Tuning a nanobody against a phage tail protein

The target is a phage tail protein, or possibly one domain of it: MDWTPVIEWFGYRSGFHDAEVVSIDLRRRPEPSRISLHAWHMTSEVDEKGYFRLERHALVTFTFTDIVEQLLEEWNHQNVLMGLVITEVPEGYRMELDSTFGAGGYFIARNISVSVEAWRNP

The starting binder is a 120-residue nanobody: QVQLQESGGGSVQAGGSLRLSCVASGSISGIVIVDWYRQAPGKQRELVAGISRGGRTLYGDFVKGRFTISRDNAKNTVYLQMDSLKPEDTAVYYCAAIKLVGDFENETYWGHGTQVTVSS

Predicted starting complex, target first:
């Protein structure tokens, strides 16, 4: 899997700790499916209100080709990750949504690609 | 930083059972997934079963309900119960742990493997 867009945006291969799952768009073949996150870089600096300063806000989109297995649980009004893990498996790639709150589960697909763009507050 | 030790392998006749154990030690916080893989000589490594930190499981198609993965968090141990064993299940079985390291890329740790031999 090519992580270049993530590395170029953040300066490292993010594990997406505290990222929010903002949408999941499942399509039947032959259309690709997508999962999009609001992600950022958390600094060690604290702002005037006592919160950690967040930088490099992004919309990170994972595009799935040929999902062969999936389980999605507990989709909610807010969906926060402890982390997101993608590993190679014989069928292609497995994504695990390691949830803190809301949506969790996994997806296995023949291919997973990632794109990154600047976060735009709707 | 994570050490994995498999045990429970051995020789058994077709139709028999074995229970494999994978004990994790070291810096084990942040492990998200533990998998069992197997590899027979001259064959590609195959995913047998996996279990997530949240308790979600998955199995390779060839398992067909014969194996069960489970976890005992108090012992930092993942088990593979293998029932109705066939000669085709003969392989070295490996435990693998996938760990998140802070807000960085994941790392995969492998055990040494345990031999399972199923005779006709």
């Amino acid at each position: 899997m090519d992580w270049t867009p993530v590395i170029e945006w953040f300066g490292y291969r993010s594990g997406f700790h505290d990222a929010e799952v903002v949408s999941i768009d499942l399509r039947r073949r032959p259309e690709p499916s997508r999962i999009s996150l609001h992600a950022w870089h958390m600094t060690s600096e604290v702002d005037e209100k006592g919160y950690f300063r967040l930088e490099r806000h992004a919309l990170v989109t994972f595009t799935f080709t040929d999902i062969v297995e999936q389980l999605l649980e507990e989709w909610n009004h807010q969906n926060v990750l402890m982390g997101l893990v993608i590993t190679e498996v014989p069928e292609g790639y497995r994504m695990e949504l390691d949830s803190t709150f809301g949506a969790g589960g996994y997806f296995i697909a023949r291919n997973i690609s990632v794109s990154v763009e600047a976060w735009r507050n709707p | 930083q994570v050490q994995l030790q498999e045990s429970g392998g051995g020789s058994v006749q077709a139709g028999g059972s074995l229970r494999l154990s994978c004990v994790a030690s070291g810096s084990i916080s942040g492990i998200v997934i533990v998998d069992w893989y197997r590899q027979a000589p001259g064959k590609q490594r195959e995913l047998v079963a996996g279990i997530s930190r949240g308790g979600r499981t998955l199995y390779g198609d060839f398992v067909k309900g014969r194996f069960t993965i489970s976890r005992d968090n108090a012992k930092n141990t993942v088990y593979l119960q293998m029932d109705s064993l066939k000669p085709e299940d003969t392989a070295v079985y490996y435990c693998a742990a996938i760990k998140l390291v802070g807000d960085f890329e994941n790392e995969t740790y492998w055990g040494h493997g345990t031999q399972v031999t199923v005779s006709s």

The site combines a strand surface with a neighbouring loop. The target's strands offer hydrophobic Val85, basic Arg94 and acidic Glu73, Glu96 and Asp98, while the loop runs from Tyr12 to His17. The nanobody's CDR1 and CDR2 lie on the strands, and CDR3 spans strands and loop.

Every structure and binding effect here is computed, not measured. Residues are numbered sequentially along each chain, without an antibody numbering scheme. Each step makes one swap in the current lead, the best binder so far.

After p.Arg56His in CDR2, does the nanobody bind more or less avidly? More avidly, the prediction says. Arginine forms salt bridges with the target's Glu73 and Glu96 and rests against Leu71, Gly104 and Gly105. Histidine hydrogen-bonds to the same glutamates and lies against the target's Gly105 and Tyr106. A compact ring may fit here better than a long, flexible chain. This variant becomes the current lead.

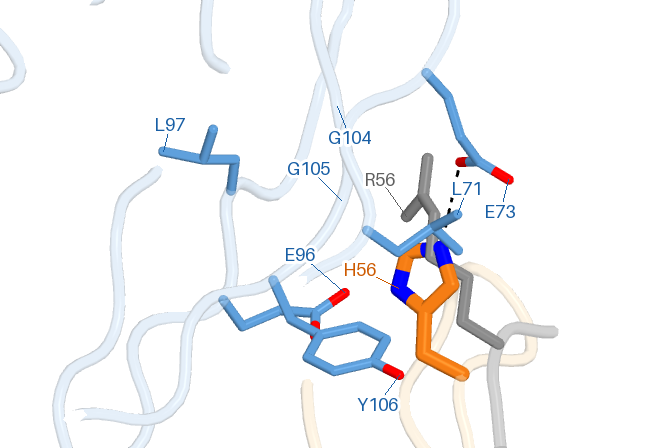
The p.Arg56His swap near target Glu73, Glu96 and Tyr106, with the old side chain gray, the new one orange and target residues blue. In every panel, a dashed line is a polar contact in that particular model; some don't hold up in repeat predictions, and the text doesn't count them.

What would you expect p.Arg53Tyr, also in CDR2, to do to binding? Probably weaken it, according to the model. Arginine pairs with the target's Asp98, whereas tyrosine finds no lasting partner, and the binder's Val32 and Leu100 come away from target Val85. Losing the salt bridge is a likely cause, and Arg53 stays.

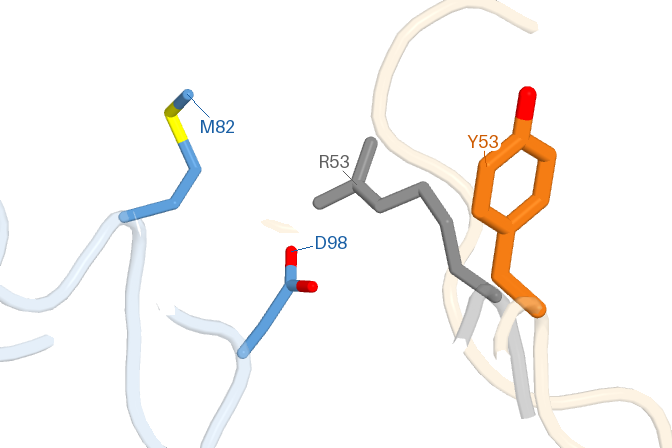
The p.Arg53Tyr swap near target Met82 and Asp98.

Is the CDR3 variant p.Asp103Ile at least as good as the current lead? Yes, it is predicted to match it. Aspartate hydrogen-bonds to the target's Tyr12 and Ser14 and to the backbone of Phe16 and His17. Isoleucine instead leans on Tyr12, with a backbone hydrogen bond to Gly15, so the loop seems to accept either arrangement. A tie leaves the current lead in place.

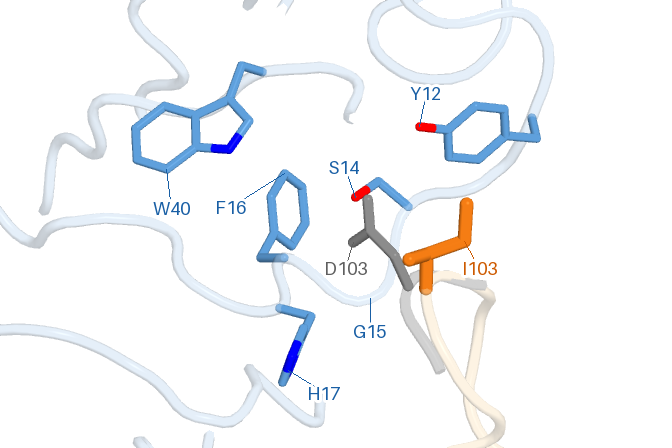
The p.Asp103Ile swap beside the target loop from Tyr12 to His17.

Would p.Gly50Leu in CDR2 bind better or worse than the current lead? Far worse, by computation. Glycine only grazes the target's Arg94. Leucine presses against it, the pose shifts, and Arg94 loses its salt bridge to the binder's Asp35 and its packing with Ile33 and Leu58. The added bulk apparently displaces an established set of partners, so Gly50 stays.

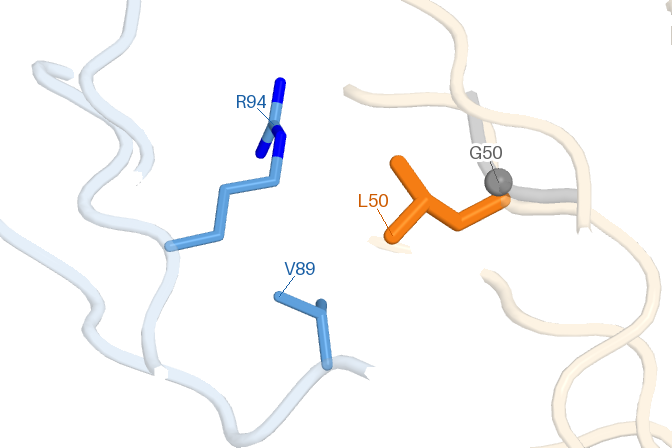
The p.Gly50Leu swap near target Val89 and Arg94.

Does p.Ile33Val in CDR1 bind less well than the current lead? Yes, much less well in the prediction. Isoleucine sits against the target's Val85 and Arg94, while valine, one carbon smaller, rests on Glu96 instead. That extra reach seems important for filling the middle of the interface, and Ile33 is kept.

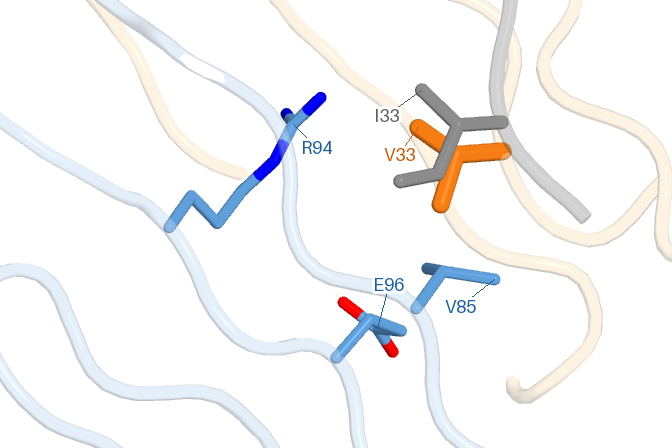
The p.Ile33Val swap near target Val85, Arg94 and Glu96.

After p.Arg53Ser, is binding more or less avid? Less avid, the model suggests. Serine still reaches the target's Asp98, but with a neutral hydrogen bond in place of arginine's salt bridge. Together with the tyrosine result, this points to a preference for positive charge here. Arg53 remains.

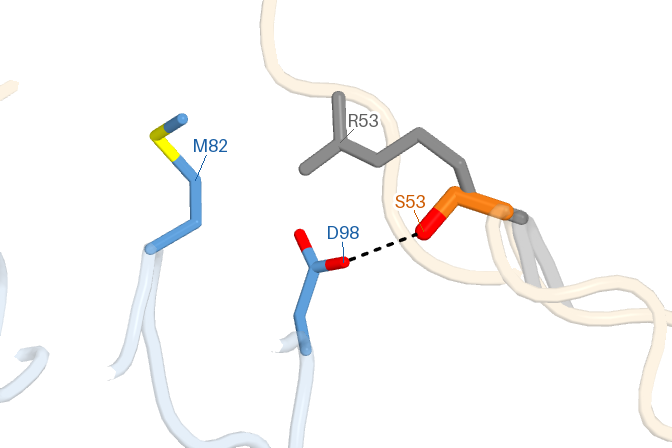
The p.Arg53Ser swap near target Met82 and Asp98.

What should p.Val32Arg in CDR1 do to the strength of binding? It is predicted to weaken it. Valine nestles against the target's Val85 and Asp98, and arginine keeps those contacts while adding a salt bridge to Asp98. On contacts alone that looks like a gain, so they do not explain the result, though Asp98 already has a partner in the binder's Arg53. Val32 stays.

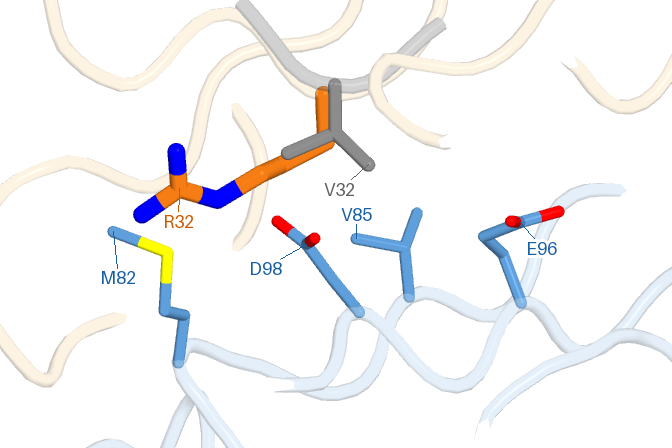
The p.Val32Arg swap near target Val85, Glu96 and Asp98.

Does p.Ser52Asp in CDR2 clear the bar set by the current lead? No, its predicted binding falls far short. Serine hydrogen-bonds to the target's Glu96 and sits snugly against it. The aspartate variant cannot be placed on the target with confidence, so its contacts are unknown. Repulsion between neighbouring carboxylates is a plausible reason, and Ser52 is retained.

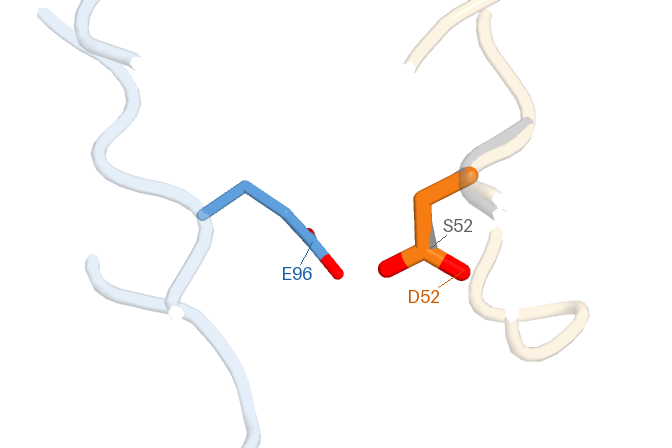
The p.Ser52Asp swap beside target Glu96, with the variant laid onto the earlier design's pose.

Would p.Asp103Pro bind better or worse than the current lead? Neither, as it is computed to be about the same. Aspartate's hydrogen bonds to the target loop disappear, as do those from the binder's Glu105 and Asn106 to target Arg13. The backbones of Pro103 and its neighbour Phe104 bond to target Gly15 instead, which may compensate. The current lead keeps Asp103.

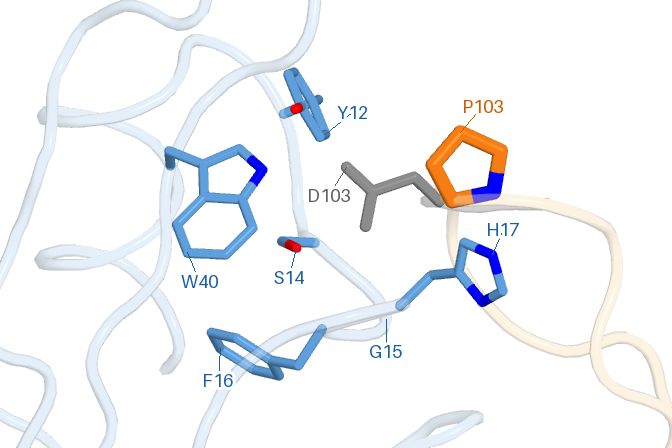
The p.Asp103Pro swap beside the target loop from Tyr12 to His17.

Does p.Asn106Gln in CDR3 bind less well than the current lead? No, it is predicted to bind better. Asparagine hydrogen-bonds to the target's Arg13. Glutamine keeps that bond, lies against Val85 and adds a hydrogen bond to the backbone of Ile86, while the binder's Ile98 also settles onto Val85. The extra methylene seems to let the amide span loop and strand. The swap joins His56 in the current lead.

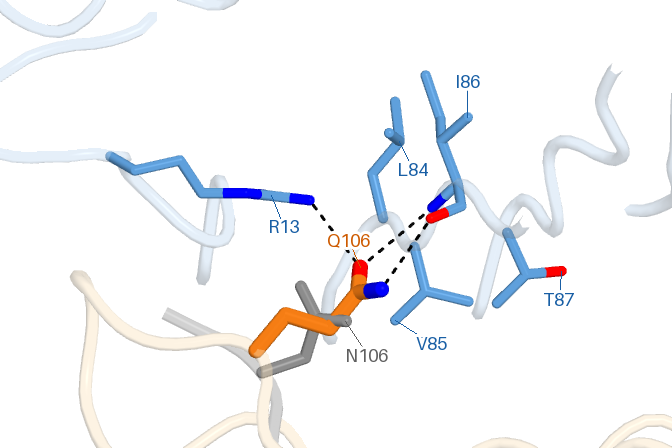
The p.Asn106Gln swap near target Arg13, Val85 and Ile86.

After p.Phe104Tyr in CDR3, does the nanobody bind more or less avidly? Apparently neither, since modelled binding looks unchanged. Both rings rest on the target's Tyr12, and the added hydroxyl picks up no new partner. The current lead keeps Phe104.

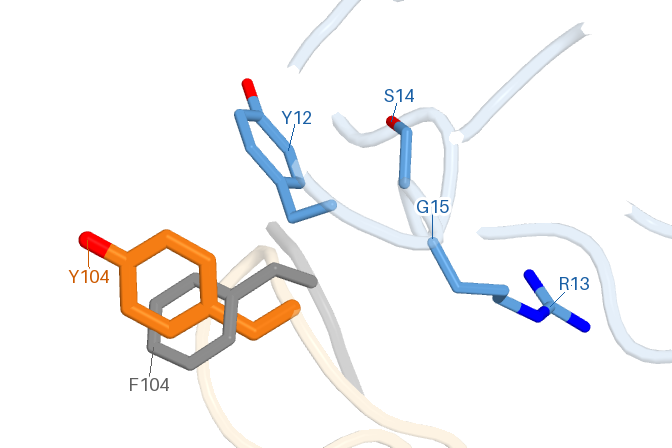
The p.Phe104Tyr swap near target Tyr12 and Arg13.

What would you expect from p.His56Arg, which restores the original residue with the binder's Gln106 now present? Probably weaker binding, the computation says. Histidine hydrogen-bonds to the target's Glu73 and Glu96 and lies against its Tyr106. Arginine makes a salt bridge with Glu73 and reaches Leu71, but gives up Glu96 and Tyr106, and the binder's Leu47 leaves target Val89. This agrees with the first step, and His56 stays.

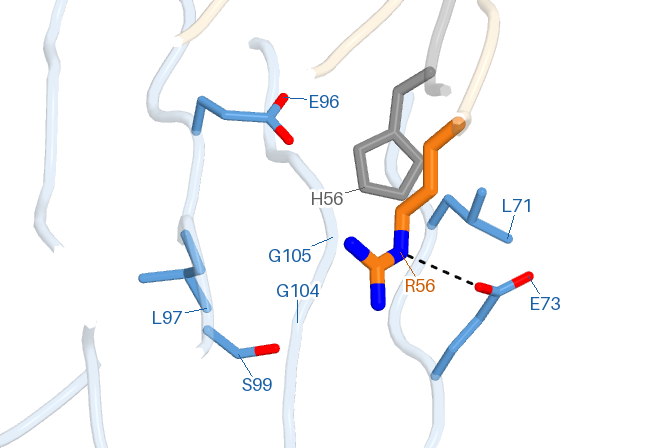
The p.His56Arg swap near target Leu71, Glu73 and Glu96.

Is p.Val32Leu at least as good as the current lead? No, it falls short in the prediction. Valine touches the target's Val85, Glu96 and Asp98, while leucine trades Glu96 for Gly83. With both arginine and leucine faring worse, the position may simply suit a short side chain. Val32 is kept.

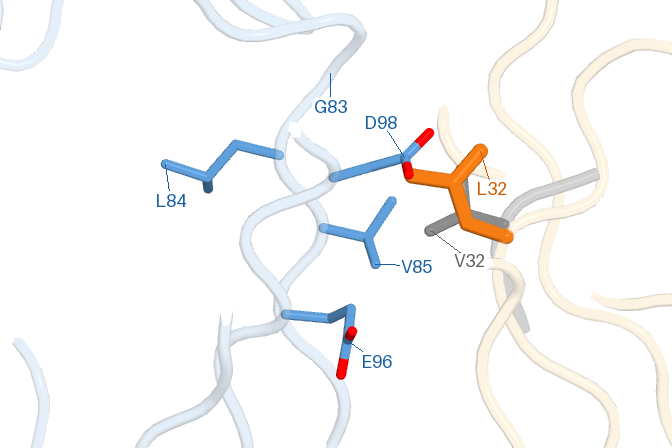
The p.Val32Leu swap near target Gly83, Val85, Glu96 and Asp98.

Would p.Ser52Thr bind better or worse than the current lead? About the same, by the model's reckoning. Threonine preserves serine's hydrogen bond and packing with the target's Glu96, although the binder's Ile98 slips off target Val85. Set beside the aspartate result, this suggests the position wants a small, neutral hydroxyl. Ser52 remains.

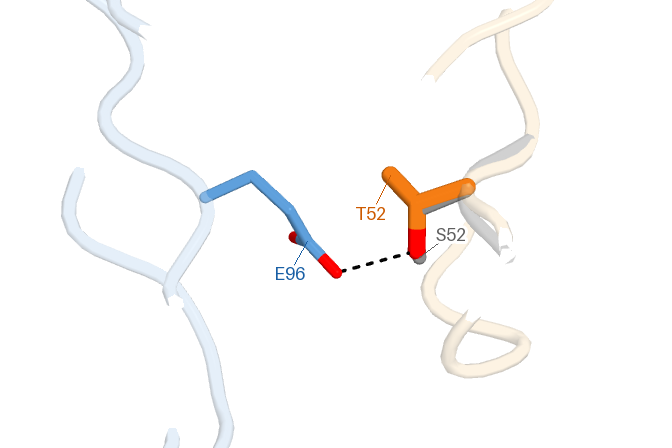
The p.Ser52Thr swap beside target Glu96.

Does p.Glu105Lys in CDR3 bind less well than the current lead? No, its predicted binding is better. Glutamate and lysine each only brush the target's Arg13, so direct contacts do not explain the gain. The binder's Asp103 does draw closer to the target loop, adding packing with Gly15 and hydrogen bonds to the backbone of Gly15 and Phe16. Lysine may also suit the target's net negative charge. The swap is carried forward.

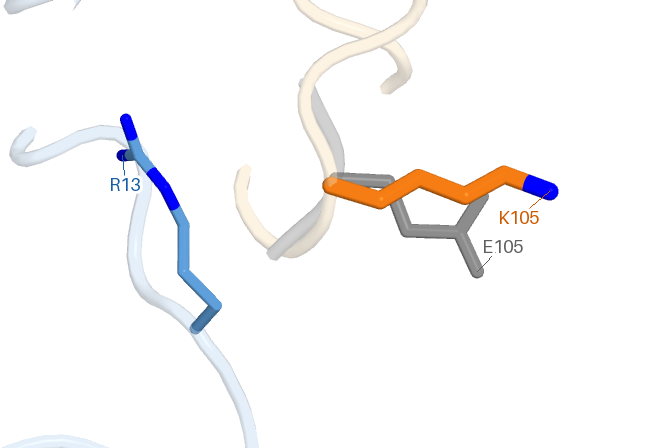
The p.Glu105Lys swap near target Arg13.

The best design overall combines p.Arg56His, p.Glu105Lys and p.Asn106Gln, and is predicted to bind far better than the start, with a confidently modelled interface: QVQLQESGGGSVQAGGSLRLSCVASGSISGIVIVDWYRQAPGKQRELVAGISRGGHTLYGDFVKGRFTISRDNAKNTVYLQMDSLKPEDTAVYYCAAIKLVGDFKQETYWGHGTQVTVSS

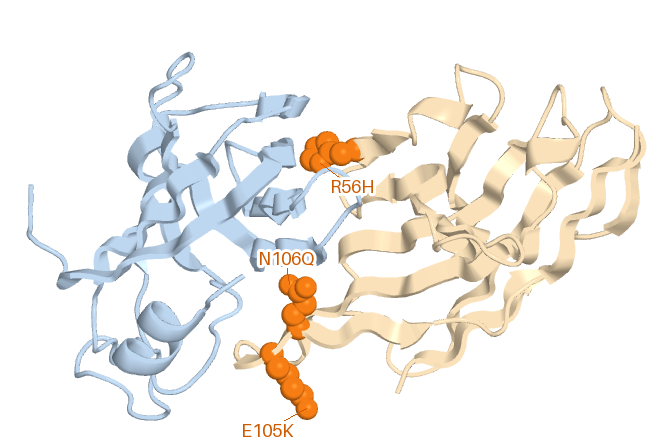
The final complex, with the target pale blue, the binder pale orange and the side chains that differ from the start as orange spheres.

So what does this target want from a binder? The predictions favor a close hydrophobic fit over target Val85, supplied by the binder's Val32, Ile33, Ile98 and Leu100. Exact size matters where it is tested, so avoid lengthening Val32 or trimming Ile33. Target Arg94 pairs with the binder's Asp35, and keeping Gly50 appears to leave room for that arrangement.

Along the target's acidic patch, the predictions favor a specific partner at each spot: binder Arg53 for Asp98, serine or threonine at 52 for Glu96, and histidine at 56 for Glu73 and Glu96. Avoid an acid at 52, and do not assume that another salt bridge will help.

The target loop appears more forgiving, accepting aspartate, isoleucine or proline at binder position 103 and either phenylalanine or tyrosine at 104. The predicted gains in CDR3 come from lysine at 105, for reasons that remain uncertain, and from glutamine at 106, long enough to link target Arg13 with the backbone of Ile86.